# Antibody Fv swaps against FabZ

The target was 3-hydroxyacyl-[acyl-carrier-protein] dehydratase FabZ from the PVC group.

Target sequence: MSVMDINDIMGILPHRYPFLLVDRITELDLENQKIVGYKNLTFNEPYFQGHFPGEPIMPGVKQLEAMAQVAGILLNKIKDREGAIAYFMAIDKAKFRRKVVPGDCLRMEIEITRMRSRMATVSGKAYVDNEIASQADLMFGYGA

Starting Fv, numbered sequentially along each chain: VH: QVQLQESGPGLVKPSETLSLTCTVSGFTEKKYAWHWVRQAPGKGLEWLGVIHFTGNIHYNTPFTSRLTISVDTSKNQFSLKLSSVTAADTAVYYCARVGRYFNIHWGQGTLVTVSS VL: EIVLTQSPDFQSVTPKEKVTITCRASQSVSNALHWYQQKPDQSPKLLIKHAKTLVSGIPSRFSGSGSGTDFTLTINSLEAEDAATYYCQQTFSAPRTFGQGTKLEIK

Here is the predicted structure of the unmutated complex.
Amino acid sequence: MSVMDINDIMGILPHRYPFLLVDRITELDLENQKIVGYKNLTFNEPYFQGHFPGEPIMPGVKQLEAMAQVAGILLNKIKDREGAIAYFMAIDKAKFRRKVVPGDCLRMEIEITRMRSRMATVSGKAYVDNEIASQADLMFGYGA
Amino acid sequence: QVQLQESGPGLVKPSETLSLTCTVSGFTEKKYAWHWVRQAPGKGLEWLGVIHFTGNIHYNTPFTSRLTISVDTSKNQFSLKLSSVTAADTAVYYCARVGRYFNIHWGQGTLVTVSS
Amino acid sequence: EIVLTQSPDFQSVTPKEKVTITCRASQSVSNALHWYQQKPDQSPKLLIKHAKTLVSGIPSRFSGSGSGTDFTLTINSLEAEDAATYYCQQTFSAPRTFGQGTKLEIK
Repeated sequence: MSVMDINDIMGILPHRYPFLLVDRITELDLENQKIVGYKNLTFNEPYFQGHFPGEPIMPGVKQLEAMAQVAGILLNKIKDREGAIAYFMAIDKAKFRRKVVPGDCLRMEIEITRMRSRMATVSGKAYVDNEIASQADLMFGYGA
Repeated sequence: QVQLQESGPGLVKPSETLSLTCTVSGFTEKKYAWHWVRQAPGKGLEWLGVIHFTGNIHYNTPFTSRLTISVDTSKNQFSLKLSSVTAADTAVYYCARVGRYFNIHWGQGTLVTVSS
Repeated sequence: EIVLTQSPDFQSVTPKEKVTITCRASQSVSNALHWYQQKPDQSPKLLIKHAKTLVSGIPSRFSGSGSGTDFTLTINSLEAEDAATYYCQQTFSAPRTFGQGTKLEIK
């Protein structure tokens, strides 16, 4: 069950194909500042051509970018700022615990841990079949 | 058993600042959203603003220039200041705390009358 | 901002009857729609959260339905103690907003 579909997502994020890495939002909680988003991985993803020939694996850094996009949806929704751009300032404590491959559904759970006028920090975790695939603390900067 | 209690002056003169404090008693978790809501006599509920444990603050649009919401976690206090009040600001003021899964607790409310 | 319009504004009802109150949102709020009961001189009391979830301790005669823009609060077999004003609230978008209220009285 989706709370936001791809058209809703494109209305709030500036990202587009081939850099948009979130398909739908299933939970958006302004009160607890949490969001859950999904990316379905197909063999048609452009990075599987080179990462790696004969062994398609979603790059770990693409998982971090996907989580950042999910976080961006929540941040823009909290501030009522459609299309606002947030920039990475830091990535901390990144861990990659299993491969993500074609056919997987990546579930990304994001919680804001701190928010100020020009920066925010989030805790991100990504799962496949309830098994953690990656996690990190992400810090974003953006204009007023 | 968590309790919220609003406190402050019941009477405020026009053009002055309305100042209220919400005090939390009992054992409570630290990750909540703190809201102020008001209700003019005989009228509906009006949302004023929120401060989240993350530091995020949002005010309802009509109040952005007059309203200040703050929290003092060391005193378990959540405060509201509304400047330049008029008779239209006469209302019962409620604080509310929202936790996980929309577990909400309301204060008892305090009537503030704006009159000369 | 998202405007919530309740219907009816007022209803006089006989005990034991079924009561239906509607809330229509000006744009989708998904399931982030909550129902409150408020009696005179009391704080609002949460009845239903997330459109359909009955709050612990609330009588089972209360139920909620709907998603997106159209929501319904139902009271099956009204009790005299249910005379109150009822509000819907959305928390999907800032600012949070309430419906204008529905007052129920006992005939």

All structures and effects on binding described here were computed rather than measured.

## CDR-H2 and the CDR3 loops

Mutant 1 combined heavy-chain H35N, T54V and N56F with light-chain S93Y, and it greatly underperformed the starting template in silico. In the template, heavy-chain H35 and T54 hydrogen-bonded to target E31 and Q33, respectively. Heavy-chain N56 lay against target M115, and light-chain S93 hydrogen-bonded to target K77. The mutant could not be placed reliably on FabZ. Lost polar contacts were a plausible cause, since valine, for example, lacks threonine's hydroxyl.

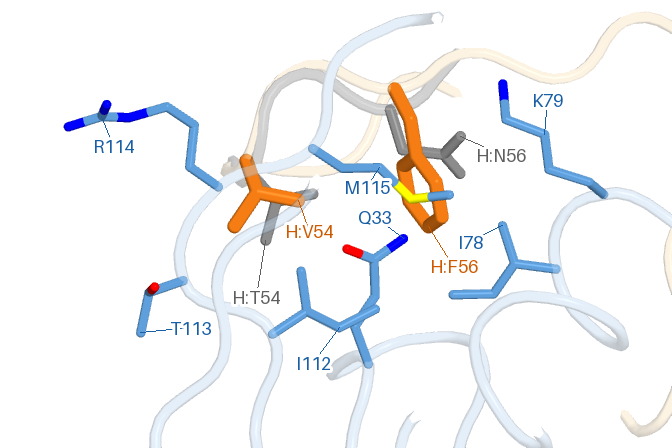
Heavy-chain T54V and N56F are overlaid on the template pose near target Q33, I112 and M115, with old side chains gray, new ones orange and target residues blue. Dashes in these pictures mark polar contacts in a single prediction; only those that persist from model to model count as bonds in the text.

Mutant 2, with heavy-chain V98W and R100L and light-chain F92I, was computed to be highly unfavorable. Heavy-chain V98 had rested against target E31, and light-chain F92 against target V3 and L28. No dependable binding mode emerged. Tryptophan may have crowded target E31, or isoleucine may have covered the hydrophobic patch less fully than a ring.

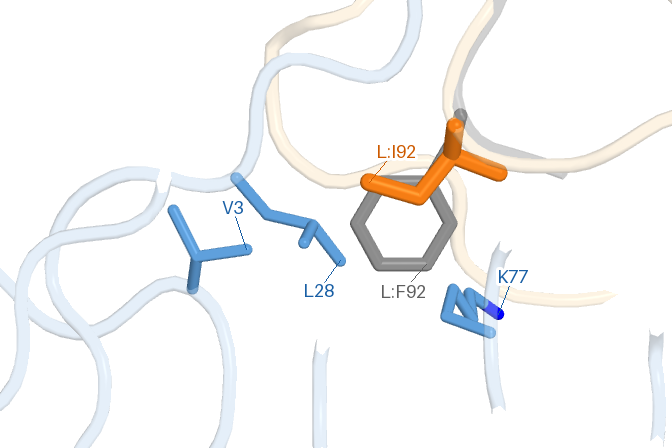
Light-chain F92I is overlaid on the template pose beside target V3, L28 and K77.

Mutant 3 carried only heavy-chain F53Y, which was predicted to destabilize the complex. The phenylalanine had merely grazed target N32 and I112, and the mutant's placement was uncertain. Those faint contacts did not explain the cost of an added hydroxyl.

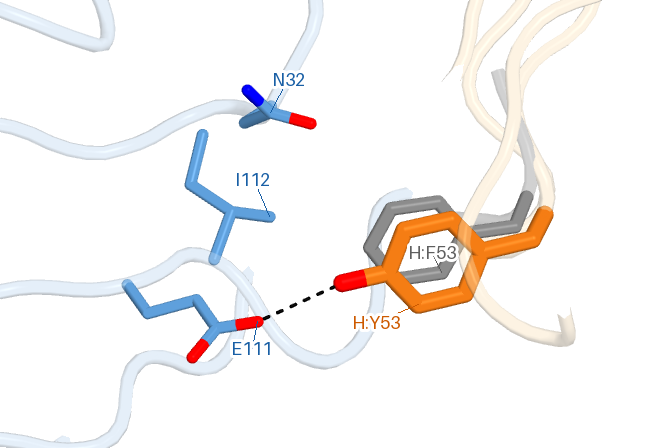
Heavy-chain F53Y is shown with target N32, E111 and I112.

In mutant 4, heavy-chain H35K, N56Y and G99Q joined light-chain F92W, and the modelled interaction got much weaker. Heavy-chain H35 had hydrogen-bonded to target E31, and the backbone of heavy-chain G99 to target N32. Lysine might not reproduce histidine's geometry despite its complementary charge, and replacing glycine can distort a loop. Without a trustworthy structure, no single swap could be blamed.

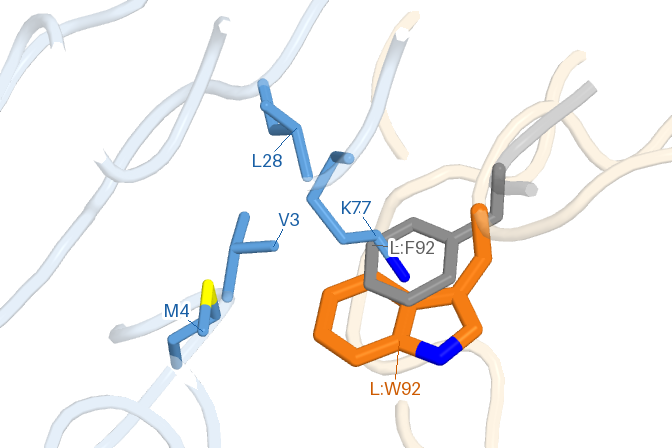
Light-chain F92W is shown with target V3, M4, L28 and K77.

## The charges around target E31 and K34

Mutant 5 brought together heavy-chain G99A and F102L and light-chain R96E, and it underperformed by a wide margin in silico. Light-chain R96 had formed a salt bridge with target E31, while heavy-chain F102 packed against the same glutamate. The new contacts could not be established, but reversing the charge probably replaced attraction with repulsion.

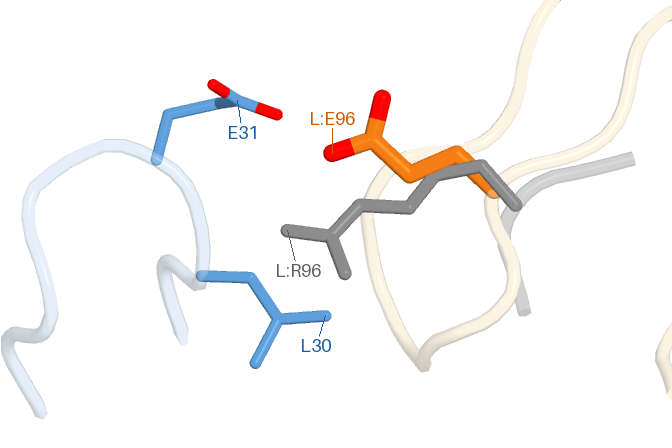
Light-chain R96E is shown beside target L30 and E31.

Heavy-chain R100T and light-chain R96Y, paired in mutant 6, were predicted to destabilize the complex severely. Threonine removed a positive charge that had sat close to target K34, but tyrosine could not replace the salt bridge to target E31. That loss may have outweighed any relief, although the prediction gave no settled arrangement.

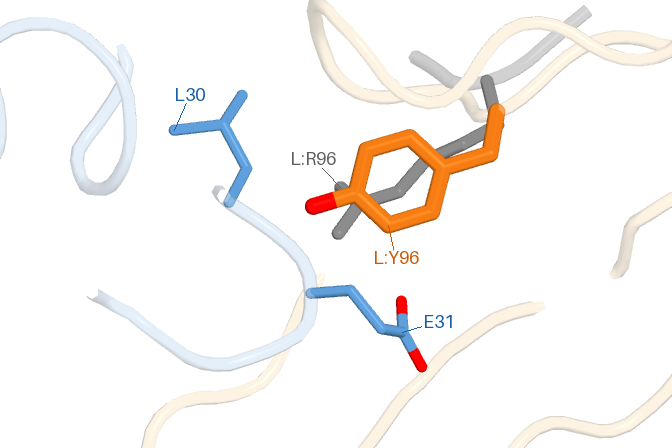
Light-chain R96Y is shown beside target L30 and E31.

Mutant 7, with heavy-chain R100D and light-chain P95L, left the modelled interaction about the same. The aspartate turned repulsion from target K34 into a salt bridge, but it also sat near the like charge of target D29. Light-chain position 95 made no consistent contact before or after. Light-chain F92 gained a backbone hydrogen bond to target K77 and lost its packing against target V3, while light-chain R96 lost its packing against target L30. Gains and losses apparently cancelled, and the template was kept.

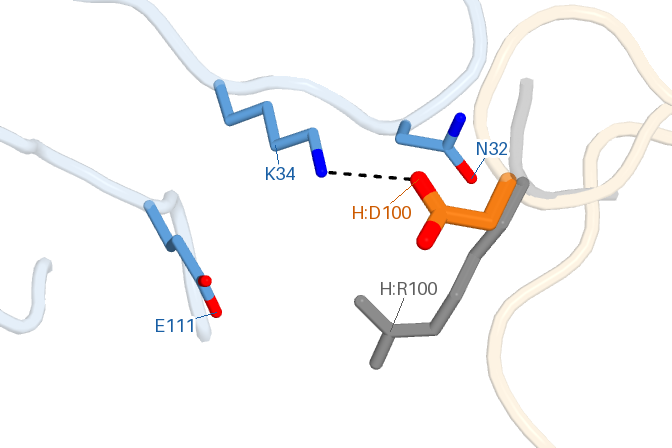
Heavy-chain R100D is shown with target N32, K34 and E111.

Mutant 8 carried heavy-chain K31R, R100N and F102L and was computed to be strongly unfavorable. Heavy-chain K31 had only brushed target N32, whereas heavy-chain F102 had leaned on target E31. No reliable complex was obtained. Sharing F102L with mutant 5 made the lost ring a suspect, though neither mutant isolated it.

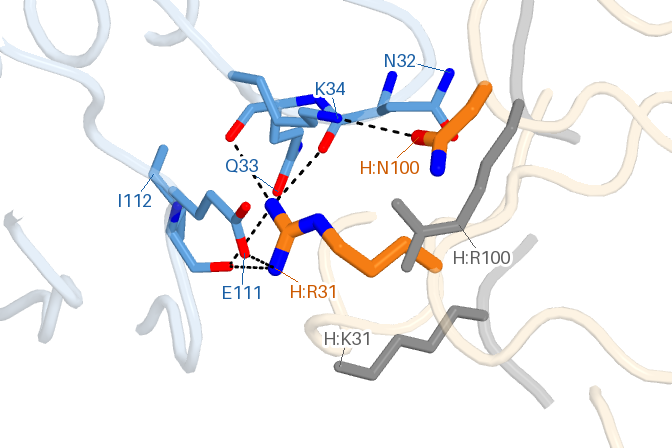
Heavy-chain K31R and R100N are shown near target N32, K34 and E111.

## CDR-H2 and CDR-L3

With heavy-chain H52M and N56F and light-chain S93L, mutant 9 fell far below the template in silico. Heavy-chain H52 had fitted against target E31 and Q33, and light-chain S93 had hydrogen-bonded to target K77. The new arrangement was unresolved, but nonpolar replacements were probably poor partners for these polar residues.

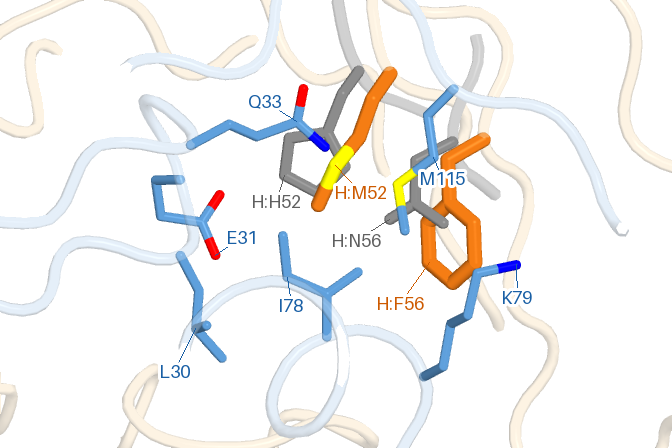
Heavy-chain N56F and H52M are shown with target E31, Q33, I78 and M115.

Mutant 10 combined heavy-chain F53M, T54S and G99K with light-chain R96K, and the modelled interaction weakened sharply. Heavy-chain T54 had packed against target Q33 and I112, and light-chain R96 had paired with target E31. Serine kept the hydroxyl and lysine the charge, yet no credible binding mode was found. Their altered shapes may have mattered, as may the long side chain replacing heavy-chain G99 beside target N32.

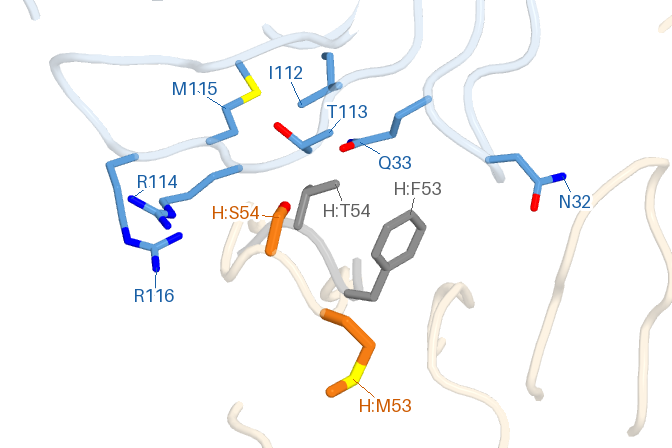
Heavy-chain T54S and F53M are overlaid on the template pose near target N32, Q33, I112 and M115.

## The light-chain loops

Mutant 11 paired light-chain K52S and A94L and was predicted to be heavily destabilizing. Light-chain K52 had made no lasting target contact, and light-chain A94 had scarcely reached target L30. The mutant's position was uncertain, and the old contacts did not account for so large an effect.

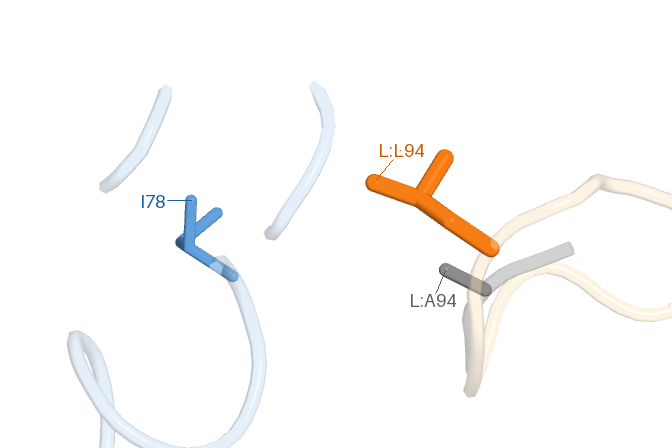
Light-chain A94L is shown beside target I78.

Mutant 12 paired light-chain A32Y and A94E and greatly outperformed the template in silico. Where light-chain A32 had made no consistent contact, tyrosine packed against target V3 and L28 and hydrogen-bonded to the L28 backbone. Tyrosine suits such a site because its ring can cover hydrophobic side chains while its hydroxyl meets exposed backbone. Light-chain E94 also packed against target L30, which alanine had only skimmed. The tyrosine offered the more visible explanation, but the swaps were not separated. Both entered the new template.

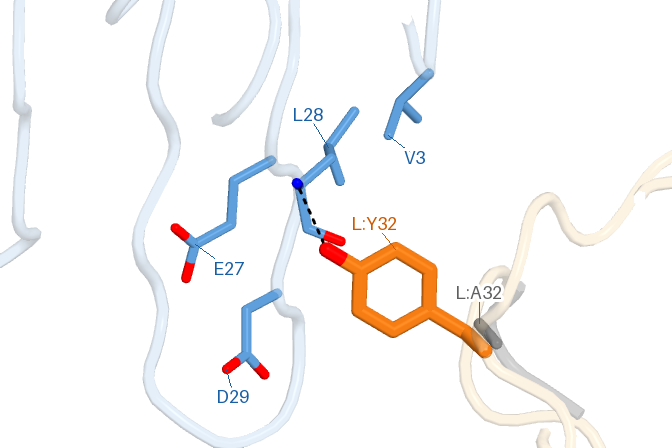
Light-chain A32Y is shown with target V3, E27, L28 and D29.

Mutant 13 added heavy-chain W34D and R100K and light-chain T91S and F92W, and the modelled interaction got stronger. Light-chain W92 kept the phenylalanine's packing against target V3 and K77 and its backbone hydrogen bond to K77, while also reaching target M4 and L28. The larger ring plausibly covered more of this hydrophobic patch.

Heavy-chain position 34 still made no steady contact, and heavy-chain K100 and light-chain S91 touched the target as lightly as their predecessors. Elsewhere, heavy-chain A33 gained packing against target E31, and heavy-chain H52 a hydrogen bond to target Q33. All four swaps were carried forward. Light-chain F92W had also appeared in mutant 4, a reminder that a combination's outcome need not apply to each member.

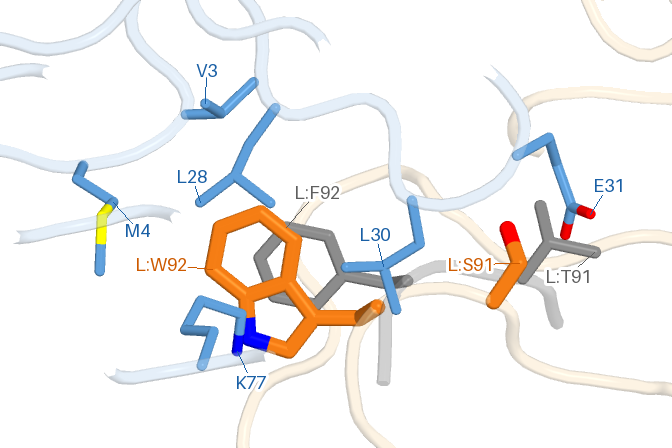
Light-chain F92W and T91S are shown with target V3, M4, L28, L30, E31 and K77.

## Around target Q33, I78 and M115

Mutant 14, with heavy-chain T54I and K100D and light-chain S93E, was computed to be unfavorable. Isoleucine kept the packing against target Q33, I112 and T113, but lost the hydrogen bond to Q33 and the backbone pairing with target M115. Heavy-chain D100 hydrogen-bonded to target N32 while approaching the like charges of target E27 and D29. Light-chain E93 turned a hydrogen bond with target K77 into a salt bridge. Heavy-chain H52 also lost its packing against target E31, and heavy-chain H58 its contacts with target I78. The losses seemed to outweigh the gains, and the template stayed.

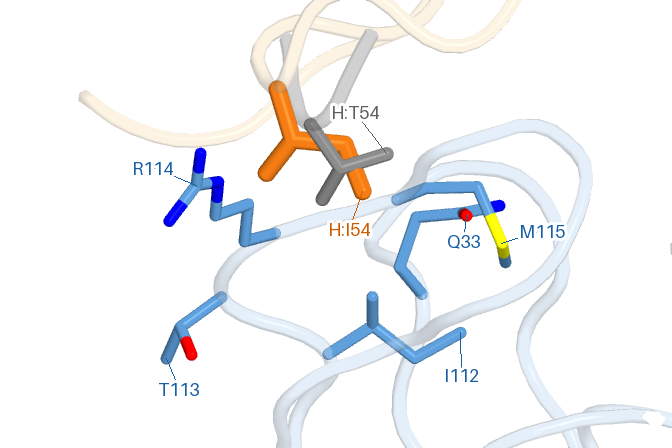
Heavy-chain T54I is shown with target Q33, I112, T113 and M115.

Mutant 15 carried light-chain P95L alone and was predicted to stabilize the complex. Neither residue touched the target consistently, so the effect was presumably indirect, perhaps through freeing CDR-L3 from proline's backbone constraint. Neighboring light-chain E94 gained a hydrogen bond to target Q33 and packing against target I78, and heavy-chain F53 settled against target Q33. Hydrogen bonds from heavy-chain H58 and light-chain S93 disappeared, as did the packing of light-chain R96 against target L30. The swap, previously part of a neutral pair in mutant 7, now joined the template.

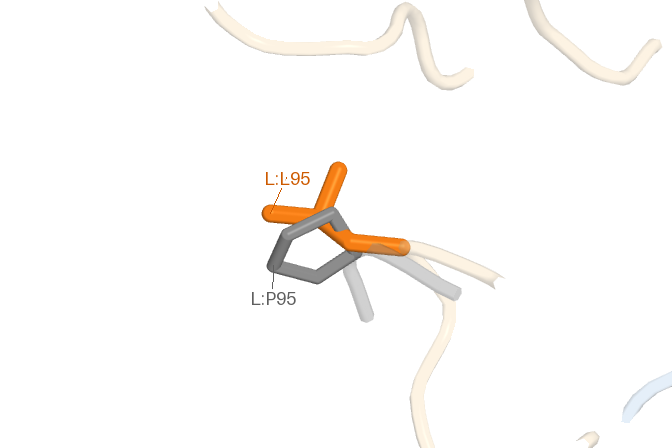
Light-chain P95L is shown with no target residue near enough to draw.

Mutant 16 combined heavy-chain N56Q and H58K with light-chain S30V, and it outperformed the template in silico. The longer glutamine kept contact with target M115 and reached target I78, which heavy-chain position 58 no longer touched steadily. Valine packed against target V3, a hydrophobic partner that serine had barely met. Heavy-chain T54 gained packing against target R114, while heavy-chain F53 lost its contact with target Q33, and light-chain E94 those with target L30 and Q33. The added packing may have driven the gain, and all three swaps were kept.

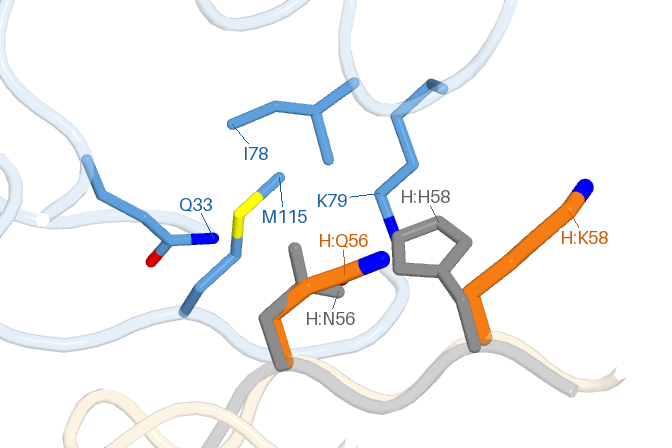
Heavy-chain N56Q and H58K are shown with target Q33, I78, K79 and M115.

## The whole interface

Mutant 16 was the best design overall and far outperformed the starting Fv in silico, with a confidently predicted interface. It carried heavy-chain W34D, N56Q, H58K and R100K, and light-chain S30V, A32Y, T91S, F92W, A94E and P95L.

Final Fv: VH: QVQLQESGPGLVKPSETLSLTCTVSGFTEKKYADHWVRQAPGKGLEWLGVIHFTGQIKYNTPFTSRLTISVDTSKNQFSLKLSSVTAADTAVYYCARVGKYFNIHWGQGTLVTVSS VL: EIVLTQSPDFQSVTPKEKVTITCRASQSVVNYLHWYQQKPDQSPKLLIKHAKTLVSGIPSRFSGSGSGTDFTLTINSLEAEDAATYYCQQSWSELRTFGQGTKLEIK

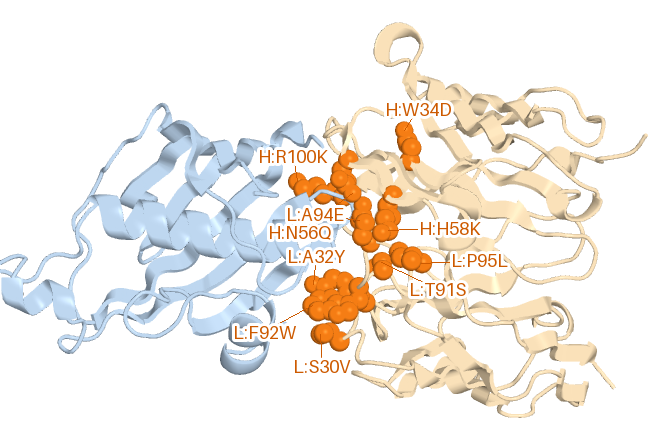
The final complex is shown with the target pale blue, the binder pale orange and side chains that differ from the start as orange spheres.

The predictions favored a closely fitted site around target E31, with a salt bridge from light-chain R96, a hydrogen bond from heavy-chain H35, and packing from heavy-chain A33, H52, V98 and F102. Beside it, they favored threonine at heavy-chain 54, hydrogen-bonding to target Q33 and pairing backbones with target M115, and a polar glutamine at heavy-chain 56 reaching target I78.

Over the hydrophobic patch of target V3, M4 and L28, the preferred designs placed valine at light-chain 30 and large aromatics at 32 and 92. They also had glutamate at light-chain 94 and leucine at 95, the latter being the only swap computed to help on its own.

The predictions argued against tyrosine at heavy-chain 53. They also disfavored combinations that replaced light-chain R96 or heavy-chain H35, H52, T54, V98, G99 or F102, or put an aromatic at heavy-chain 56, although those swaps were never isolated. Overall, they favored preserving the polar contacts at target E31 and Q33 while extending the packing around them.